The starting design was an antibody Fv modelled against a TIGR03667 family PPOX class F420-dependent oxidoreductase from unclassified Chloroflexota. Structures were predicted rather than measured, and so was every gain, loss or retention of binding. Residues are numbered sequentially along each chain, not by an antibody scheme.

Target sequence: MSEKLEKRLQEEAICWLTTVRQDGLPQPTPVWFLWQEGIFLIYSQPHARKVRNIRANPRVAINLNSDEWSNEVAIFYGRASLDFQPTPAHQVEAYLAKYRQGVADLGITPEEMAGEYSTAIWVVPDFVREE

Starting design: VH: DVQLQESGPSLVKPSQTLSLTCSVTGDLHRILYLSWIRKFPGNRLEYMGYVYTSGGAKYNPSLKSRISITRDTSKNQYYLDLNSVTTEDTATYYCANAFGYYWGQGTLVTVSA VL: DIVLTQSPATLSVTPGNSVSLSCRASQSVSQLLHWYQQKSHESPRLLIKFANELDSGIPSRFSGSGSGTDFTLSINSVETEDFGMYFCQQILRYPHTFGGGTKLEIK

The predicted pose of the binder on its target:
């Protein structure tokens, strides 16, 4: 994993989490994320489609946005683990620091955001492709 | 699949630096970062630290002043240096990929005068 | 550091009987816990990922359960090849600490 990819994981606001419906349909969704020590931390609404999908099938993919030059491909495959009583998002200092402005732009407090997005999704990669 | 193999001396004198190499072959997509773990006599395992391909490393606080983990991306090799060793550093040393899906065979290093 | 406490330290069993091994974490690790088997003079072999998911090629007599702080590895109908050391490891928080191990031995 390159220096460039590490910087992208620290700085980029969203990634695309792909989960699989029970009928096999892959569903990519944009999510906020924190990259920490090789793991993605994502907060979600408890009853979101991605949470239901992960309950049935924990295999997931994450990709970052590419640029117009197509040389900015970063793809992770791995497994998602759900935590329904996580440390709330506003109490994870690095997460709050990354998204403080985004929470303010939504017109809510960090406490309100953590209450709404109260399920953590931990994605542990087992494969990384960078092009 | 990816293959990992440790190499280096099996005997090191006290106060010297223990230096080991982990050579990686196969599917490099399986290497997120490379970890070093050791097993003491008496079967205790200790996570020593890791390094990303970028060179960013993190070390167990118990080893912080003595440990260095580095890499050479052109050779697909990762290195462990442990300074100022004592007989308490006698252990079997392993390299493993992130999250422990693939491990090397291990190499026993004895620290003895 | 998250401390993992494994019990018992040693477990004696007659082949054919079933056993359960415990791993307790000092704070929640969600399901981010792995189980390894290690036989003499071998590297650790990953058995169970994420508390309850068998790794590829692991016999179905092995199973795992638990979440948060309390985890169990179960071996149904122990075979002679199962004797050795068993370790848990948490992967949520650096350093990714190991438990002290349980030695499974013939009774």
């Amino acid at each position: 994993m390159s220096e460039k990819l590490e910087k992208r994981l620290q700085e980029e606001a969203i990634c695309w989490l792909t989960t699989v419906r029970q009928d096999g349909l892959p569903q990519p969704t944009p999510v906020w994320f924190l990259w920490q020590e090789g793991i993605f931390l994502i907060y979600s609404q408890p009853h979101a489609r991605k949470v239901r999908n992960i309950r049935a099938n924990p295999r997931v993919a994450i990709n970052l946005n590419s640029d117009e030059w197509s040389n900015e491909v970063a793809i992770f495959y791995g497994r998602a683990s759900l935590d329904f009583q996580p440390t709330p998002a506003h109490q994870v200092e690095a997460y709050l620091a990354k998204y403080r402005q985004g929470v303010a732009d939504l017109g809510i407090t960090p406490e309100e955001m953590a209450g709404e997005y109260s399920t953590a999704i931990w994605v542990v990669p087992d494969f990384v492709r960078e092009e | 699949d990816v293959q990992l193999q440790e190499s280096g001396p099996s005997l090191v004198k006290p106060s010297q630096t223990l230096s080991l190499t982990c050579s990686v072959t196969g599917d490099l997509h399986r290497i997120l970062y490379l970890s070093w773990i050791r097993k003491f006599p008496g079967n205790r395992l200790e996570y020593m630290g890791y390094v990303y391909t970028s060179g960013g490393a993190k070390y167990n606080p118990s080893l912080k002043s003595r440990i260095s983990i580095t890499r050479d991306t052109s050779k697909n090799q990762y290195y462990l240096d442990l300074n100022s060793v004592t007989t308490e550093d006698t252990a079997t040393y392993y390299c493993a990929n992130a999250f422990g899906y693939y491990w090397g065979q291990g190499t026993l290093v004895t620290v003895s005068a | 550091d998250i401390v993992l406490t494994q019990s018992p330290a040693t477990l004696s069993v007659t082949p054919g009987n079933s056993v359960s091994l415990s791993c307790r974490a000092s704070q929640s690790v969600s399901q981010l816990l792995h189980w390894y088997q290690q036989k003499s003079h071998e590297s650790p072999r990953l058995l169970i990922k994420f508390a309850n998911e068998l790794d590829s090629g692991i016999p179905s007599r092995f199973s795992g359960s638990g979440s948060g702080t309390d985890f169990t590895l179960s071996i149904n109908s122990v075979e002679t090849e199962d004797f050795g050391m068993y370790f848990c490891q948490q992967i949520l928080r650096y350093p990714h600490t190991f438990g002290g191990g349980t030695k499974l031995e013939i009774k």

The Fv lay across a surface formed mostly by strands. Heavy-chain H29, R30 and L32 in CDR-H1 met the target's D126–R129 segment, while CDR-H2 reached its N-terminus and E37. Target V124 lay among heavy-chain F99 and light-chain L32, F50 and I91. The light chain also touched target W122 and formed a salt bridge with R79. Each mutant was compared with the parent sequence, meaning the best design at that point.

Heavy-chain F99->L, in CDR-H3, ranked lower than the parent sequence. The phenylalanine had spanned target G38, I39 and V124, whereas leucine reached only V124. CDR-H1 also lost its backbone hydrogen bond to target V128 and its salt bridge to D126. The smaller side chain probably could not cover this nonpolar patch, and phenylalanine was kept.

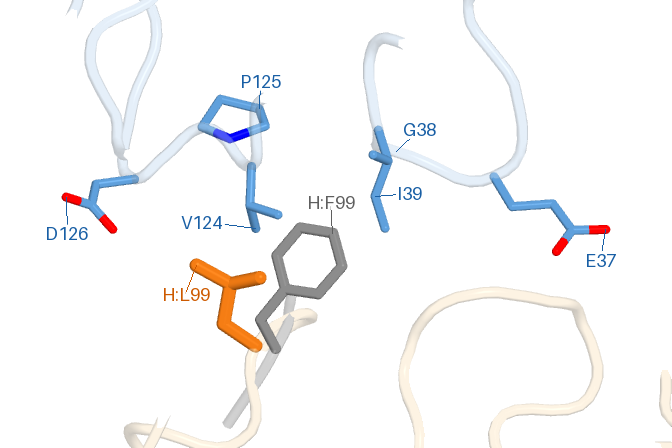
Heavy-chain F99->L near target G38, I39 and V124, with the old side chain in gray, the new one in orange and target residues in blue. Here and below, any dashes link polar atoms that lie close in one sampled model; the discussion ignores those that don't recur across predictions.

Light-chain Y94->A, in CDR-L3, left the ranking about the same. The ring's contact with target E37 disappeared, but the backbone hydrogen bond to that residue survived. The ring therefore seemed to contribute little, although without a gain the replacement was not adopted.

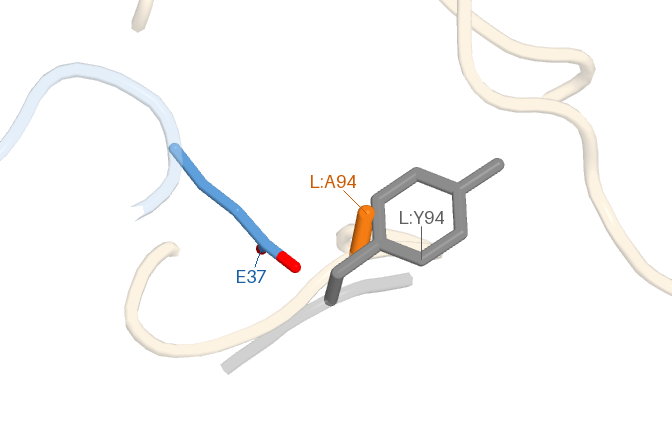
Light-chain Y94->A beside target E37.

Light-chain E53->D, in CDR-L2, ranked level with the parent sequence. Aspartate retained the salt bridge to target R79 and also lay against that residue. The flexible arginine could apparently meet a carboxylate of either length. Glutamate stayed in place.

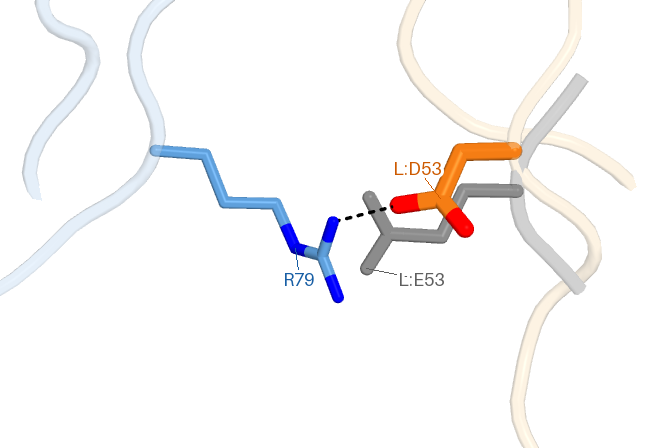
Light-chain E53->D beside target R79.

Heavy-chain Y52->L, in CDR-H2, made no appreciable difference to the ranking. Tyrosine had touched target M1 and E6 and hydrogen-bonded to the G38 backbone, and leucine kept only the M1 contact. Heavy-chain L32 meanwhile gained a backbone hydrogen bond to target M1 and contacts with P125 and D126, which may have offset the losses. The parent sequence was unchanged.

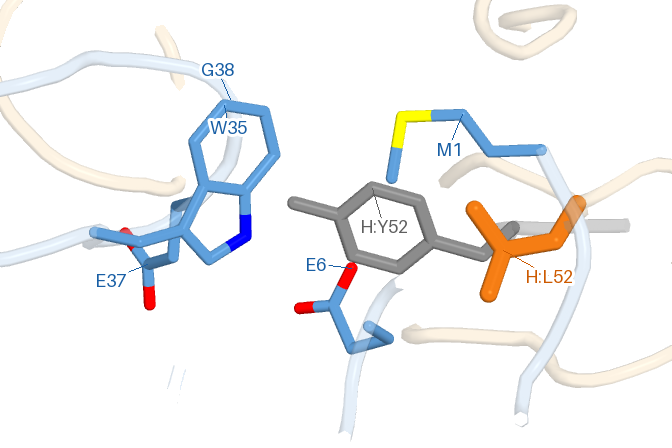
Heavy-chain Y52->L with target M1, E6, W35, E37 and G38.

Light-chain E53->W ranked far lower and was discarded. The indole lay against target P58, R59 and R79, but the salt bridge was gone, and heavy-chain L32 lost contact with target V128. Since aspartate had been tolerated, this position next to target arginines appeared to suit a negative charge, though the bulk of tryptophan may also have contributed to the drop.

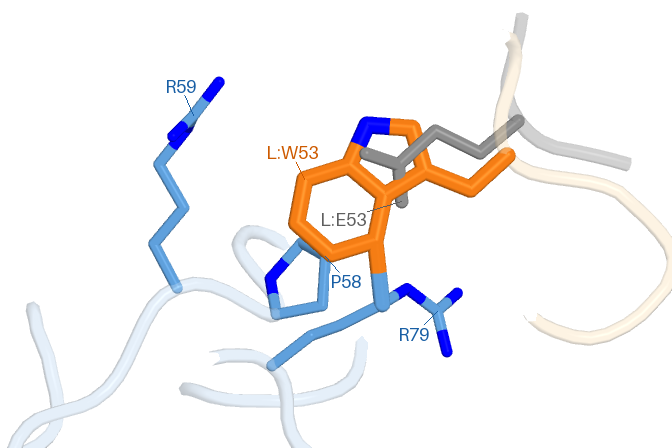
Light-chain E53->W with target P58, R59 and R79.

With heavy-chain R30->M, in CDR-H1, the design ranked lower. Methionine preserved the contact with target F127 but could form neither arginine's salt bridge with D126 nor its hydrogen bond to the D126 backbone. Neighbouring heavy-chain H29 also lost contact with target R129. The polar end of arginine probably helped seat this loop, and it was retained.

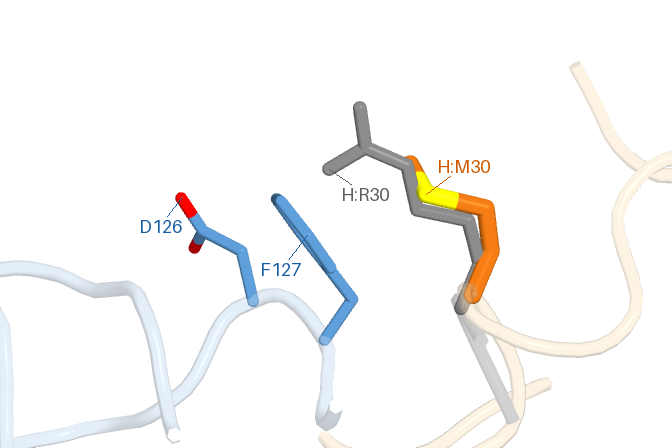
Heavy-chain R30->M with target D126 and F127.

Heavy-chain S54->V, in CDR-H2, ranked about equal to the parent sequence. Serine had hydrogen-bonded to target E6, made a backbone hydrogen bond with M1, and touched S2 and E3. Valine only grazed E3, and heavy-chain T53 exchanged its hydrogen bond to target M1 for a contact with S2. These bonds at the target's N-terminus thus seemed to add little to predicted binding. The replacement was not carried forward.

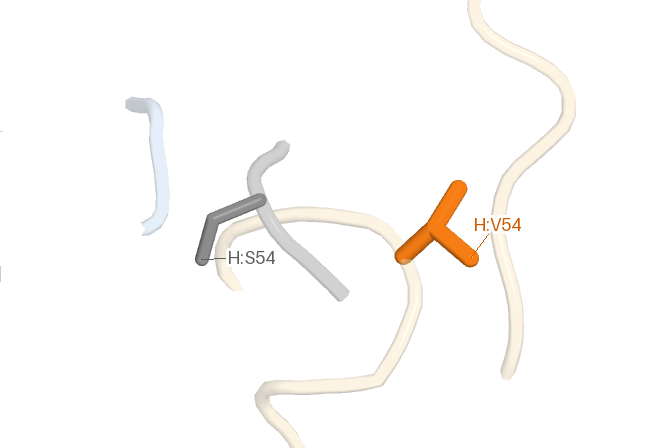
Heavy-chain S54->V, with the old binder laid onto the new pose and no target residue close enough to be drawn.

Heavy-chain Y52->A ranked higher and became the parent sequence. Alanine gave up the tyrosine's contacts with target M1 and G38 and only brushed E6. However, heavy-chain Y33 now hydrogen-bonded to target E6 and lay against E37, and heavy-chain L32 reached target P125. Removing bulk may have let CDR-H1 settle closer. That reading also fitted leucine, which was still fairly large and had given Y33 no new contacts.

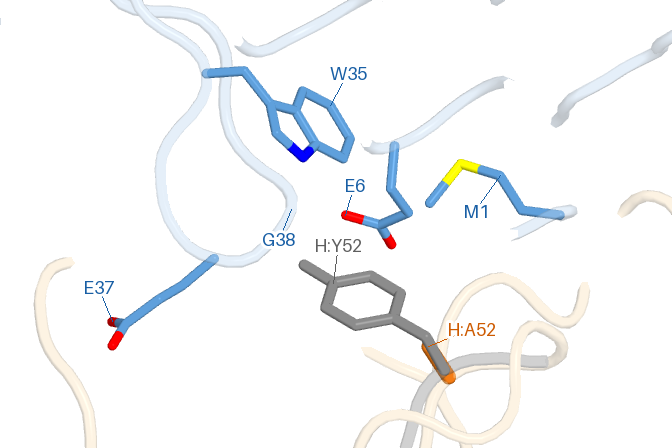
Heavy-chain Y52->A with target M1, E6, W35, E37 and G38.

Light-chain S30->I, in CDR-L1, raised the ranking again and was carried forward with heavy-chain A52. In the parent sequence, serine had touched target D83 and hydrogen-bonded to it. Isoleucine lost the bond but stayed against D83 and extended to W122, while light-chain L32 lost its own contact with that tryptophan. Covering the indole with a compact, branched aliphatic group was plausibly worth more than a hydrogen bond that water could also supply.

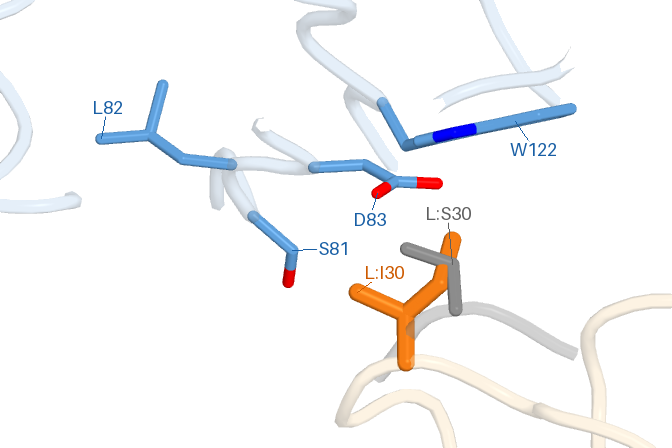
Light-chain S30->I with target S81, L82, D83 and W122.

Light-chain H96->R, in CDR-L3, ranked neither higher nor lower to any clear degree. Histidine had made no consistent contact with the target, and arginine reached the backbone of target E37 with a hydrogen bond. Its benefit may have been cancelled by the cost of desolvating and ordering a long charged side chain. Histidine was kept.

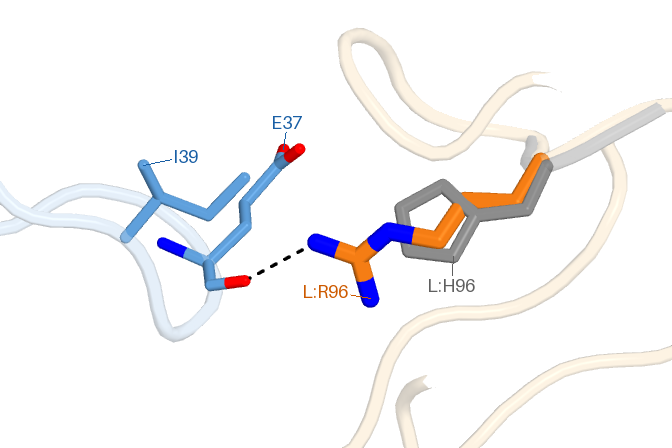
Light-chain H96->R with target E37 and I39.

The ranking held steady with heavy-chain K58->R, in CDR-H2. Both side chains lay against target E37 and formed a salt bridge with it, so either cation seemed adequate. Lysine remained in the parent sequence.

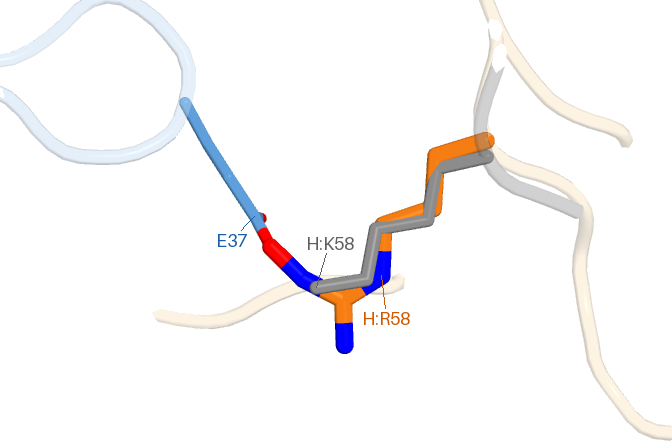
Heavy-chain K58->R beside target E37.

Light-chain F50->L, in CDR-L2, ranked lower and was dropped. Leucine touched the same target residues, R79 and V124, so its contacts alone did not explain the result. A flat aromatic ring may have fitted better against the arginine and valine. The mutant also brought light-chain K49 close to target R79, a potentially repulsive pairing, and lost heavy-chain contacts with target R129 and E6.

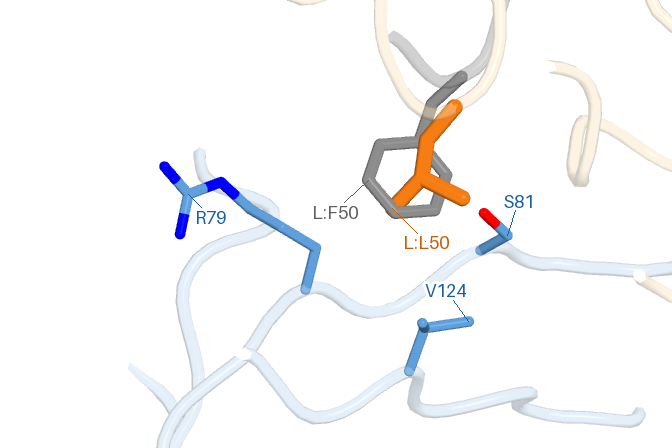
Light-chain F50->L with target R79, S81 and V124.

Light-chain I30->Y ranked far lower than the parent sequence. Tyrosine still touched target D83 and W122. Elsewhere, heavy-chain S54 lost contact with target E6, but CDR-H1 gained contacts with D126 and F127, including a salt bridge from heavy-chain R30 that the parent sequence by then lacked. These changes did not account for so large a fall. One possibility was that the site had room for more than serine but not for a long, rigid ring. Isoleucine was retained.

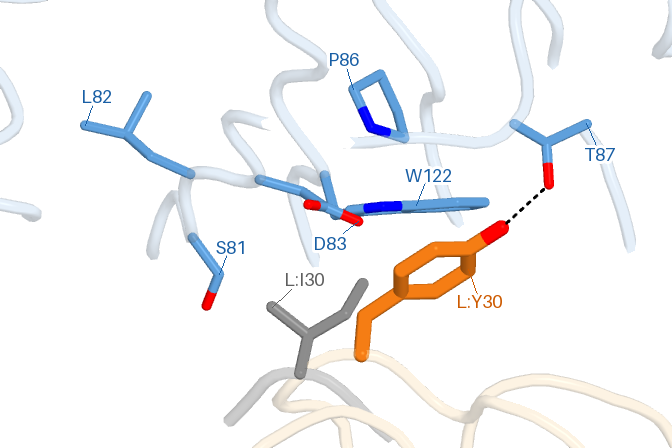
Light-chain I30->Y with target S81, L82, D83, P86, T87 and W122.

Light-chain Q31->D, in CDR-L1, ranked higher and was adopted. Glutamine had made only glancing contact with target R79 and S81, whereas aspartate formed a salt bridge with R79 and a hydrogen bond with S81. Heavy-chain L32 also gained contacts with target D126 and F127. The short carboxylate appeared well placed to engage both polar residues, joining light-chain E53 around the arginine.

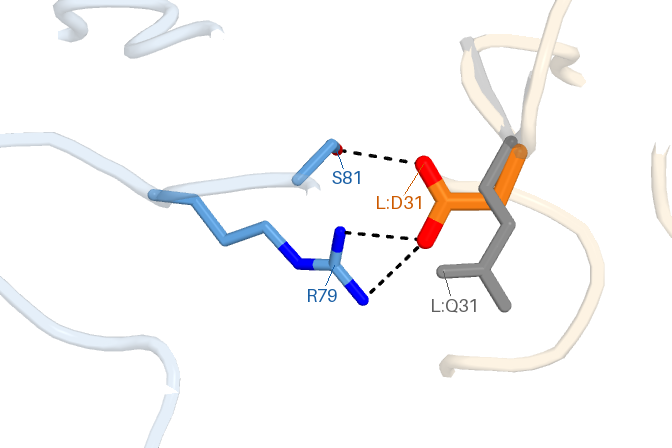
Light-chain Q31->D with target R79 and S81.

The best design overall combined heavy-chain Y52->A with light-chain S30->I + Q31->D. It ranked far higher than the starting design, and its interface was predicted with confidence.

Final design: VH: DVQLQESGPSLVKPSQTLSLTCSVTGDLHRILYLSWIRKFPGNRLEYMGYVATSGGAKYNPSLKSRISITRDTSKNQYYLDLNSVTTEDTATYYCANAFGYYWGQGTLVTVSA VL: DIVLTQSPATLSVTPGNSVSLSCRASQSVIDLLHWYQQKSHESPRLLIKFANELDSGIPSRFSGSGSGTDFTLSINSVETEDFGMYFCQQILRYPHTFGGGTKLEIK

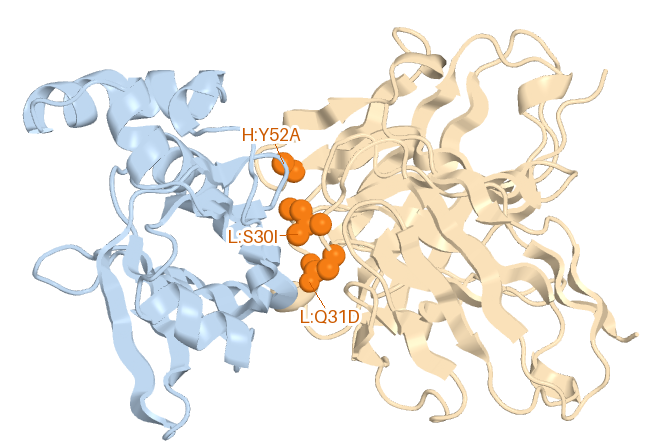
The final complex, with the target in pale blue, the Fv in pale orange and the side chains that differ from the start as orange spheres.

The predictions favored a binder that covered the target's nonpolar strand surface and complemented the charges around it. Phenylalanine was preferred to leucine both at heavy-chain 99, over target G38, I39 and V124, and at light-chain 50, over R79 and V124. Target R79 was best served by carboxylates, with aspartate at light-chain 31 and either glutamate or aspartate at light-chain 53. Beside target W122, isoleucine was the best of the residues tried at light-chain 30. On the heavy-chain side, alanine at 52 seemed to leave room for Y33 to engage target E6 and E37. Arginine was preferred to methionine at heavy-chain 30, although only its contact with target F127 persisted in the final model. Heavy-chain H29 and L32 also held this end of the interface but were never varied.

Heavy-chain 54 and 58 and light-chain 94 and 96 tolerated the replacements tried without benefiting from them. The predictions argued against shrinking either phenylalanine to leucine, and most strongly against putting a large aromatic residue at light-chain 30 or in place of the acid at light-chain 53.